How does an antibody grip a surface that is both greasy and charged? This site, on the Icd-like host cell division inhibitor protein from Gammaproteobacteria, sets strands bearing aromatic and aliphatic side chains beside acidic and basic residues. A binder has to cover the former without stranding the latter.

The target sequence: MREQPPTRHRPTLYLVYATPLADGRTVKDTVAARDEDEAYQKARELYPRDRFAVTVYLQSADDD

The starting antibody Fv: VH: QVQLKESGPGLVAPSQSLSITCTVSGFSLSRSEVSWIRQPPGKGLEWLGVILRQGEAVYNSAFLSRLSISKDNSKSQVFLKMNSLQTDDTAIYYCVRTKYIRLDVWGAGTTVTVSS VL: DVLMTQTPLSLPVSLGDQASISCRSSQSLVYKPGLNLLEWYLQKPGQSPQLLIYKASNRYSGVPDRFSGSGSGTDFTLKINRVEAEDLGLYYCFQTFTQPRTFGGGTKLEIK

Predicted starting complex, target first:
Amino acid sequence: MREQPPTRHRPTLYLVYATPLADGRTVKDTVAARDEDEAYQKARELYPRDRFAVTVYLQSADDD
Amino acid sequence: QVQLKESGPGLVAPSQSLSITCTVSGFSLSRSEVSWIRQPPGKGLEWLGVILRQGEAVYNSAFLSRLSISKDNSKSQVFLKMNSLQTDDTAIYYCVRTKYIRLDVWGAGTTVTVSS
Amino acid sequence: DVLMTQTPLSLPVSLGDQASISCRSSQSLVYKPGLNLLEWYLQKPGQSPQLLIYKASNRYSGVPDRFSGSGSGTDFTLKINRVEAEDLGLYYCFQTFTQPRTFGGGTKLEIK
């Protein structure tokens, strides 16, 4: 079976806000992910739930 | 359609605790953030904090010692609890859907008066 | 926390005037060139606030083109080209660059 190459896989950049639960200074980071769920997964590898509150922001988001 | 509705006690005595429930519809709390914002009479908006998609909360540092935000995803409810109320905590309290950090849908607010 | 300072506190205008509201932050809000995480909100009398501008200069859906946002870094401006009666109320800038998020003190746009 012949398959065309997959469509291009450009990483989507997410800004990661990681706020320590004990100290309120937010750390900003960036992860490349295919979607928001993967962005959270990658962020949690760096910022575990027992020490950080995490949110992500899609850098290229336009109007909804 | 997306809606948020705050339900609070109206009148609270000084030194008591405030509890407000925000009931949401038209979106999932398990995939969204909700912020709490208040406005004292004749004054500006104060950002109190946010409950994040995964259940952690981030607070305004001025309120950190007496403010708790939590949620129950299955009931579509977000909760605000504030201890040790004083008269200057009198305000309209809003819950607000937060999408990619924008405050895009606001509840109508609930007025809380702290008075003897 | 990032301190957001708005000027003026009160801006009296006549209908049809151009209005200009300033917001200054205690830290840069630039994530990258051209991306400033600063928003503007309007609270009309008796209403909840509504989003006008995000990313410093992008009008939110349904916002008339007489509203424009500009600025970068720590210095931002909201302009209203021809003020209408429905534009009267309280204007707030809001930074989303870092947690905790913070509002400016507000500017009241009112009739002279």
């Amino acid at each position: 079976m012949r398959e065309q190459p997959p469509t291009r896989h450009r990483p989507t950049l997410y800004l990661v806000y990681a706020t320590p639960l004990a100290d309120g200074r937010t750390v900003k980071d960036t992860v490349a992910a295919r979607d928001e769920d993967e962005a959270y997964q990658k962020a949690r590898e760096l910022y575990p739930r027992d020490r950080f509150a995490v949110t992500v922001y899609l850098q290229s988001a336009d109007d909804d | 359609q997306v809606q948020l509705k705050e339900s609070g006690p109206g009148l609270v005595a000084p030194s008591q605790s405030l509890s407000i429930t925000c009931t949401v519809s038209g979106f999932s709390l398990s995939r969204s953030e909700v912020s709490w914002i208040r406005q004292p009479p004749g004054k500006g908006l104060e950002w109190l904090g946010v409950i994040l998609r995964q259940g952690e909360a981030v607070y305004n540092s001025a309120f950190l010692s007496r403010l708790s935000i939590s949620k129950d995803n299955s009931k579509s409810q977000v909760f605000l609890k504030m201890n040790s109320l004083q008269t200057d905590d009198t305000a309209i309290y809003y819950c607000v859907r937060t999408k990619y950090i924008r405050l895009d849908v606001w509840g109508a607010g609930t007025t809380v008066t702290v008075s003897s | 926390d990032v301190l957001m300072t708005q000027t003026p506190l009160s801006l009296p205008v006549s209908l049809g005037d151009q209005a200009s509201i300033s917001c200054r932050s205690s830290q840069s809000l630039v994530y990258k060139p051209g991306l400033n995480l600063l928003e503007w909100y309007l609270q009309k009398p008796g209403q909840s606030p509504q989003l006008l501008i995000y990313k410093a200069s992008n009008r939110y859906s349904g916002v008339p083109d007489r509203f424009s946002g500009s600025g970068s870094g720590t210095d931002f401006t909201l302009k209203i080209n021809r003020v209408e009666a429905e534009d009267l109320g309280l204007y707030y800038c809001f930074q989303t660059f870092t947690q905790p998020r913070t509002f400016g003190g507000g500017t009241k746009l009112e009739i002279k």

All structures and binding outcomes here are computed rather than measured. H: and L: mark the antibody's heavy and light chains, each numbered sequentially, and unprefixed residues are the target's. Each candidate is compared with the parent, the best design so far.

## H:Tyr100 and L:Tyr31

Is a candidate with H:Tyr100 to Phe and L:Tyr31 to Asp predicted to bind better, worse or the same? Worse. In CDR-H3, losing the hydroxyl removes a hydrogen bond to Glu36. In CDR-L1, aspartate trades contacts with Leu15, Thr30 and Gln59 for salt bridges to Arg25 and Lys28. The pose shifts, and neither swap can be blamed alone.

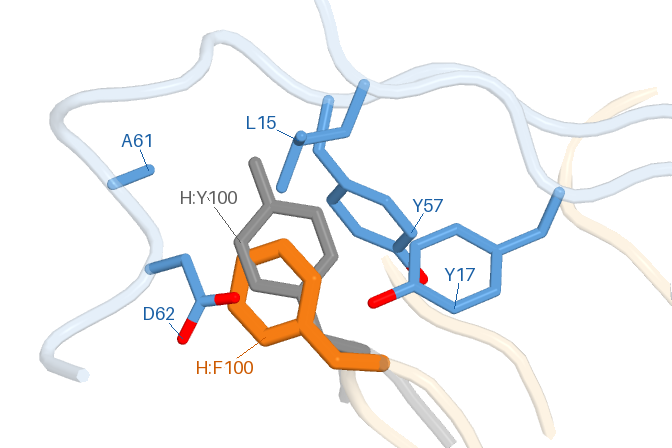
H:Tyr100 to Phe near Leu15, Tyr17 and Tyr57, with the old binder overlaid on the new pose, the old side chain gray, the new orange and target residues blue. In every panel, a dashed line is a polar contact in that particular model; the description keeps to bonds found in a majority of the models.

## H:Val58 and H:Ile101

Tighter or looser predicted binding after H:Val58 to Ser and H:Ile101 to Phe? Looser. Serine gives up valine's CDR-H2 contact with Thr19, while phenylalanine in CDR-H3 reaches beyond Tyr57 to Tyr17 and Thr55. The lost packing may outweigh the gain, or the ring may fit awkwardly.

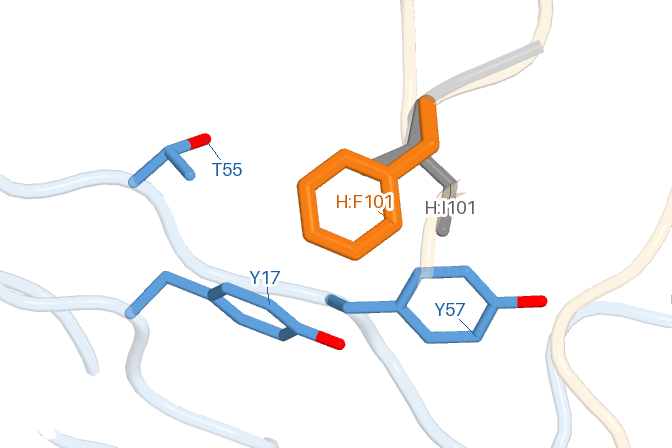
H:Ile101 to Phe beside Tyr17, Thr55 and Tyr57.

## H:Gln54

Does H:Gln54 to Tyr lose predicted affinity? Yes, it does. This CDR-H2 residue still lies against Tyr40 and keeps its backbone hydrogen bond with Arg49, but the bond to Arg44 disappears. A flexible amide probably serves that arginine better than a rigid ring.

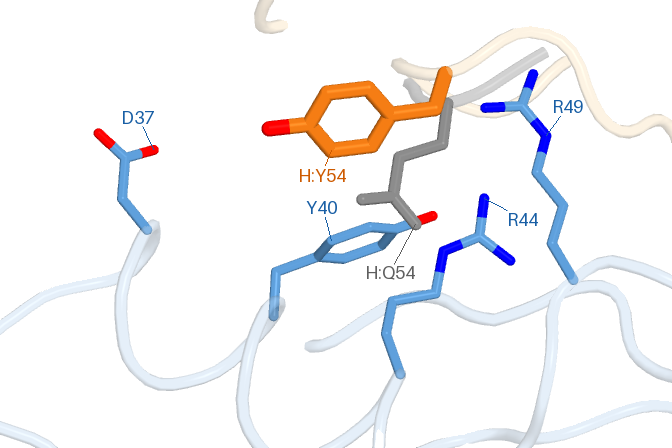
H:Gln54 to Tyr beside Tyr40, Arg44 and Arg49.

## L:Gln99

Which way does computed affinity move with L:Gln99 to Phe? Sharply upward. Glutamine in CDR-L3 touches Tyr17 and Thr26. Phenylalanine keeps both and adds Thr55, while H:Glu33 gains a hydrogen bond to Tyr57. A nonpolar ring plausibly suits these aromatic and methyl-bearing neighbours, with no amide to strip of water. This candidate becomes the parent.

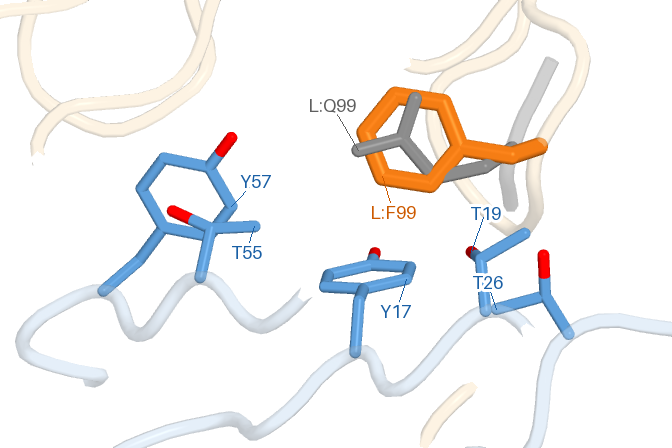
L:Gln99 to Phe among Tyr17, Thr26 and Thr55.

## L:Phe99

Does L:Phe99 to Tyr improve modelled binding, or is it a liability? It is a serious liability. The ring loses Tyr17 and Thr55, retaining only Thr26. The added hydroxyl apparently lacks room or a partner, pushing the ring out of place. Phenylalanine stays.

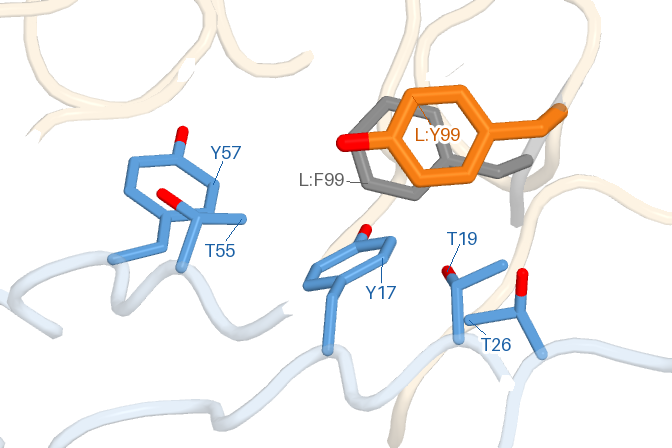
L:Phe99 to Tyr near Tyr17, Thr26 and Thr55.

## H:Arg53

Is H:Arg53 to Ser a favourable change for predicted binding? No, it is strongly unfavourable. From CDR-H2, arginine forms salt bridges with Glu36 and Asp37 and rests against Tyr40. Serine has neither the charge nor the reach for that. No reliable pose emerges, so its own contacts are unknown.

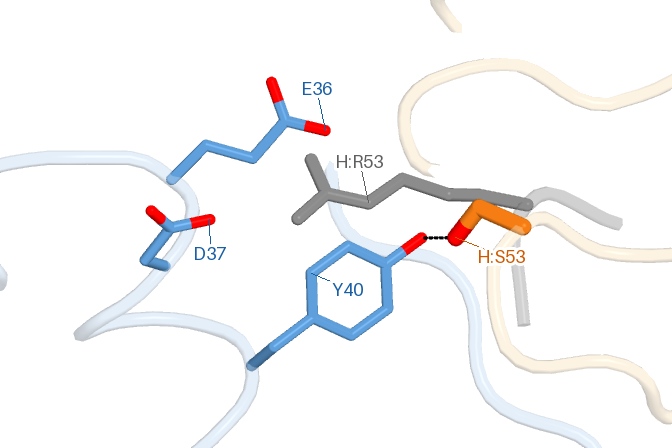
H:Arg53 to Ser with Glu36, Asp37 and Tyr40.

## H:Arg53 again

Is H:Arg53 to Asn expected to bind better, worse or the same? Far worse. Once more the bound arrangement is uncertain. An amide can donate hydrogen bonds, but a short, neutral side chain seems a poor substitute for a long cation facing two acids.

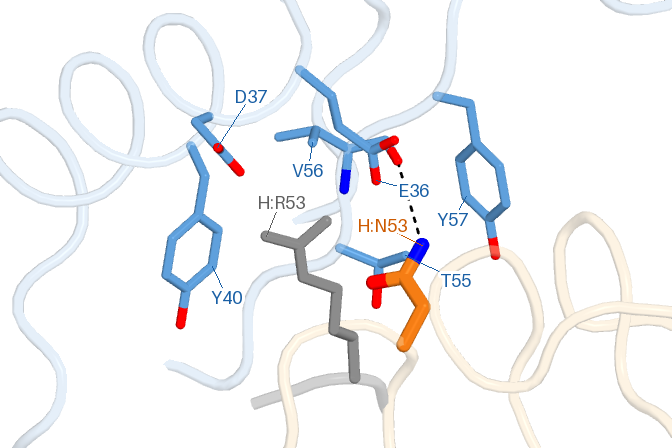
H:Arg53 to Asn with Glu36, Asp37 and Tyr40.

## L:Tyr60

Tighter or looser in the model after L:Tyr60 to Trp? Neither, really. Tyrosine in CDR-L2 touches Asp63, whereas tryptophan finds no lasting partner. Elsewhere, H:Tyr100 gains a hydrogen bond to Glu36 as H:Glu33 loses one to Tyr57. The changes may cancel, or this contact may matter little. The parent stands.

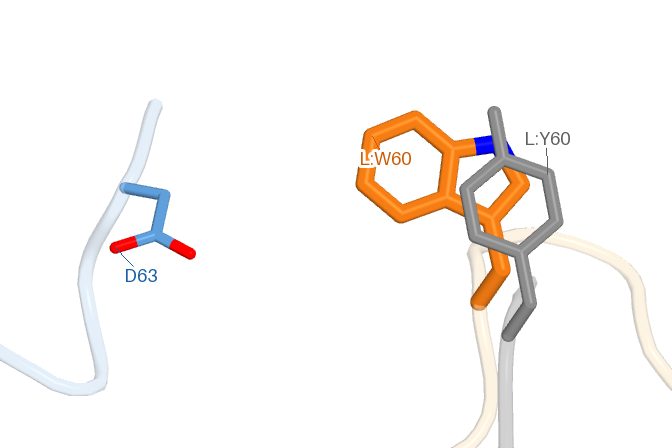
L:Tyr60 to Trp near Asp63.

## H:Arg53 and L:Asn58

Does pairing H:Arg53 to Lys with L:Asn58 to Lys cost predicted affinity? No, it gains affinity. H:Lys53 keeps the Glu36 salt bridge and Tyr40 packing, gives up Asp37, and hydrogen-bonds to the Val56 backbone. In CDR-L2, asparagine only grazes Asp62, and lysine grazes Asp62 and Asp63, where positive charge may help at a distance. Credit cannot be divided, and both swaps pass into the new parent.

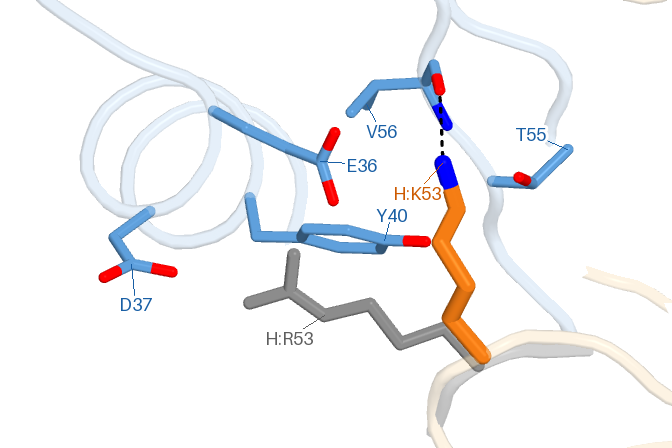
H:Arg53 to Lys with Glu36, Tyr40 and Val56.

## H:Leu52 and H:Gln54

Where does computed affinity go with H:Leu52 to Phe and H:Gln54 to Tyr? Downward. Phenylalanine adds Val54 to leucine's contacts with Ala53 and Thr55. Tyrosine bonds to Asp37 but abandons Arg44 and Arg49, and the intervening H:Lys53 loses Tyr40 and Val56. Tyrosine has already hurt on its own, so it is the likelier cause.

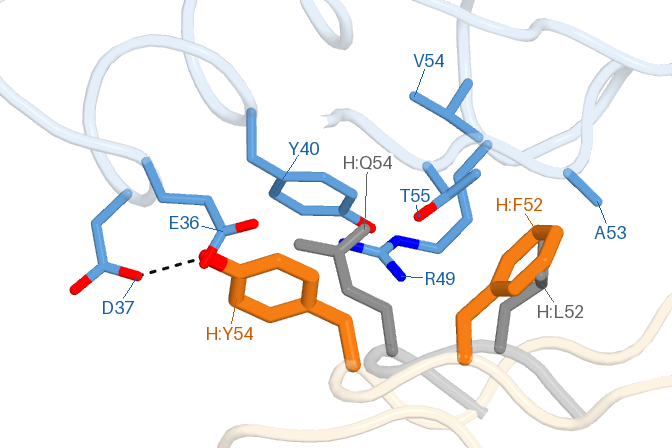
H:Leu52 to Phe and H:Gln54 to Tyr near Asp37, Tyr40, Ala53, Val54 and Thr55.

## L:Pro33

Does L:Pro33 to Asp help or hinder predicted binding? Neither; it is about neutral. Proline in CDR-L1 makes no persistent contact. Aspartate hydrogen-bonds to Gln59, but neighbouring L:Lys32 lets go of that same residue. One bond seems simply to replace another, and the swap is not kept.

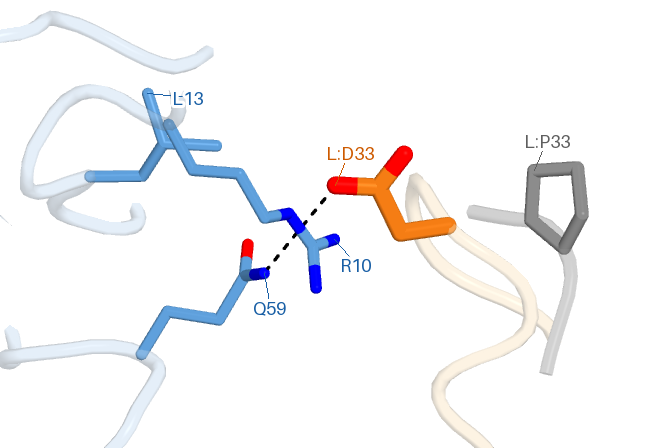
L:Pro33 to Asp near Arg10, Leu13 and Gln59.

## L:Thr98

Could we call L:Thr98 to Ser favourable for modelled binding? No, it is very unfavourable. Threonine in CDR-L3 both hydrogen-bonds to Lys28 and packs against it. Serine bonds to the Gly24 backbone instead, the pose moves, and H:Gln54 loses both arginines. Threonine's methyl group probably supplies packing and keeps its hydroxyl aimed.

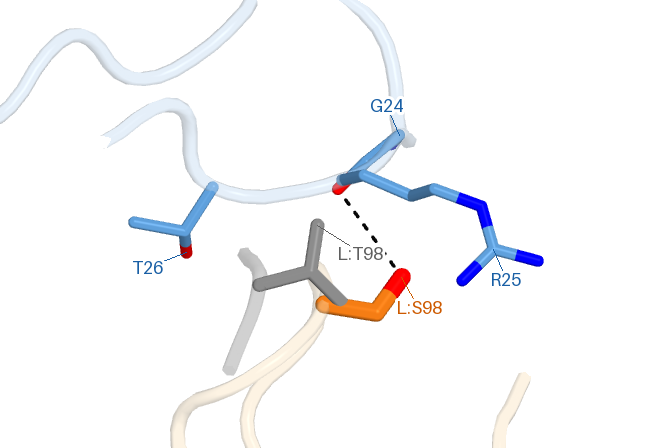
L:Thr98 to Ser near Gly24, Arg25 and Thr26, with the old binder overlaid on the new pose.

## H:Tyr100 and L:Leu37

Better, worse or the same, by prediction, with H:Tyr100 to Asn and L:Leu37 to Phe? Worse. Asparagine touches Ala61 as tyrosine does, and phenylalanine in CDR-L1 settles against Leu15, which leucine only brushes. These local contacts do not explain the decline. Farther off, H:Gln54 again loses both arginines, though either swap could be responsible.

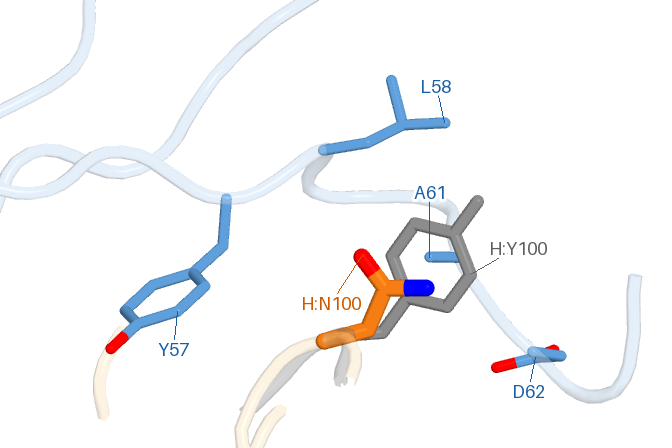
H:Tyr100 to Asn near Tyr57, Leu58, Ala61 and Asp62.

## H:Ile101 and L:Thr96

Is binding expected to tighten or loosen after H:Ile101 to Ala and L:Thr96 to Val? It loosens greatly. Isoleucine spans Tyr17 and Tyr57, while alanine reaches only Tyr57. Valine in CDR-L3 preserves threonine's backbone hydrogen bond to Tyr17. A gap beside the tyrosines is the likelier explanation, although losing the threonine hydroxyl could also matter.

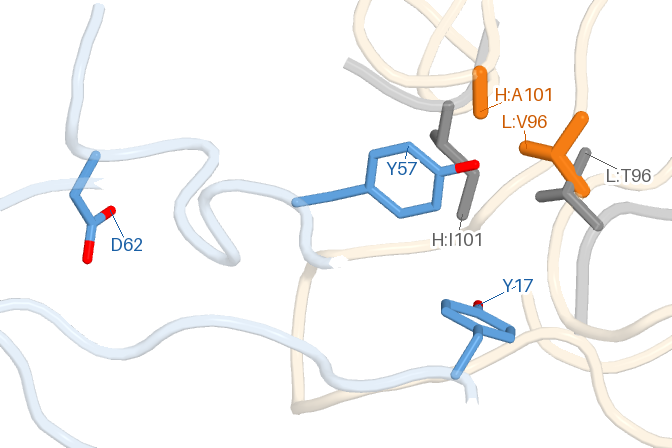
H:Ile101 to Ala and L:Thr96 to Val with Tyr17 and Tyr57.

## H:Glu56

Does H:Glu56 to Asp lose computed affinity? Yes, a great deal. Glutamate in CDR-H2 forms salt bridges with both Arg44 and Arg49. Aspartate keeps Arg44 and the Ala53 contact but misses Arg49, and H:Gln54 loses its bonds to both arginines. The charge is unchanged, so the missing methylene appears to unsettle the network.

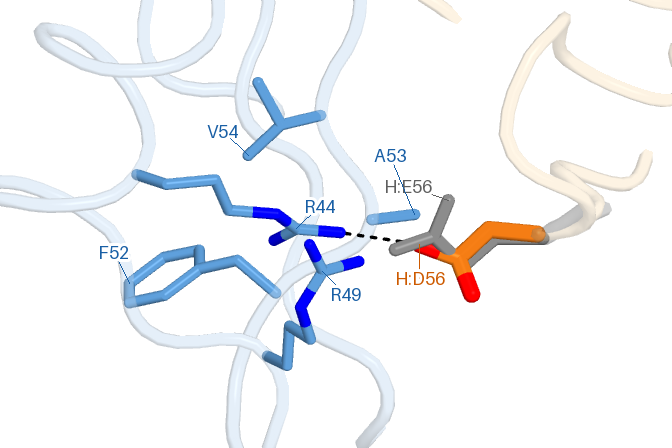
H:Glu56 to Asp with Arg44, Arg49 and Ala53.

## What this target wants

The best design carries L:Gln99 to Phe, H:Arg53 to Lys and L:Asn58 to Lys. It is predicted to bind far better than the start, with a confidently modelled interface.

Its sequence: VH: QVQLKESGPGLVAPSQSLSITCTVSGFSLSRSEVSWIRQPPGKGLEWLGVILKQGEAVYNSAFLSRLSISKDNSKSQVFLKMNSLQTDDTAIYYCVRTKYIRLDVWGAGTTVTVSS VL: DVLMTQTPLSLPVSLGDQASISCRSSQSLVYKPGLNLLEWYLQKPGQSPQLLIYKASKRYSGVPDRFSGSGSGTDFTLKINRVEAEDLGLYYCFQTFTFPRTFGGGTKLEIK

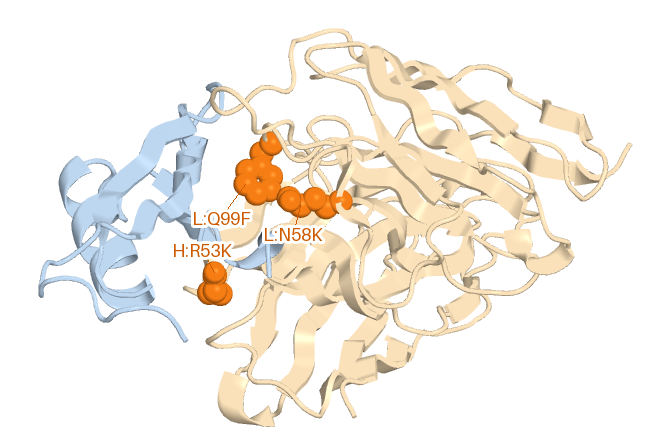
The final complex, with the target pale blue, the binder pale orange and side chains changed from the start as orange spheres.

Over the strands, the predictions favour closely fitted nonpolar groups: phenylalanine at L:99 against Tyr17, Thr26 and Thr55, and threonine's methyl, along with its hydroxyl, at L:98 beside Lys28. Paired swaps suggest, less firmly, keeping isoleucine at H:101 against Tyr17 and Tyr57, and tyrosine at H:100 and L:31.

At the charged patches, they favour complementary side chains with enough reach: lysine or arginine at H:53 for Glu36, and glutamine at H:54 with glutamate at H:56 for Arg44 and Arg49. Lysine at L:58 may help near Asp62 and Asp63, while L:33 and L:60 tolerate the swaps tried.

They disfavour tyrosine at L:99 or H:54, short neutral residues at H:53, and trimming even one carbon from H:56 or L:98. A new contact seems worth having only when the surrounding ones survive it.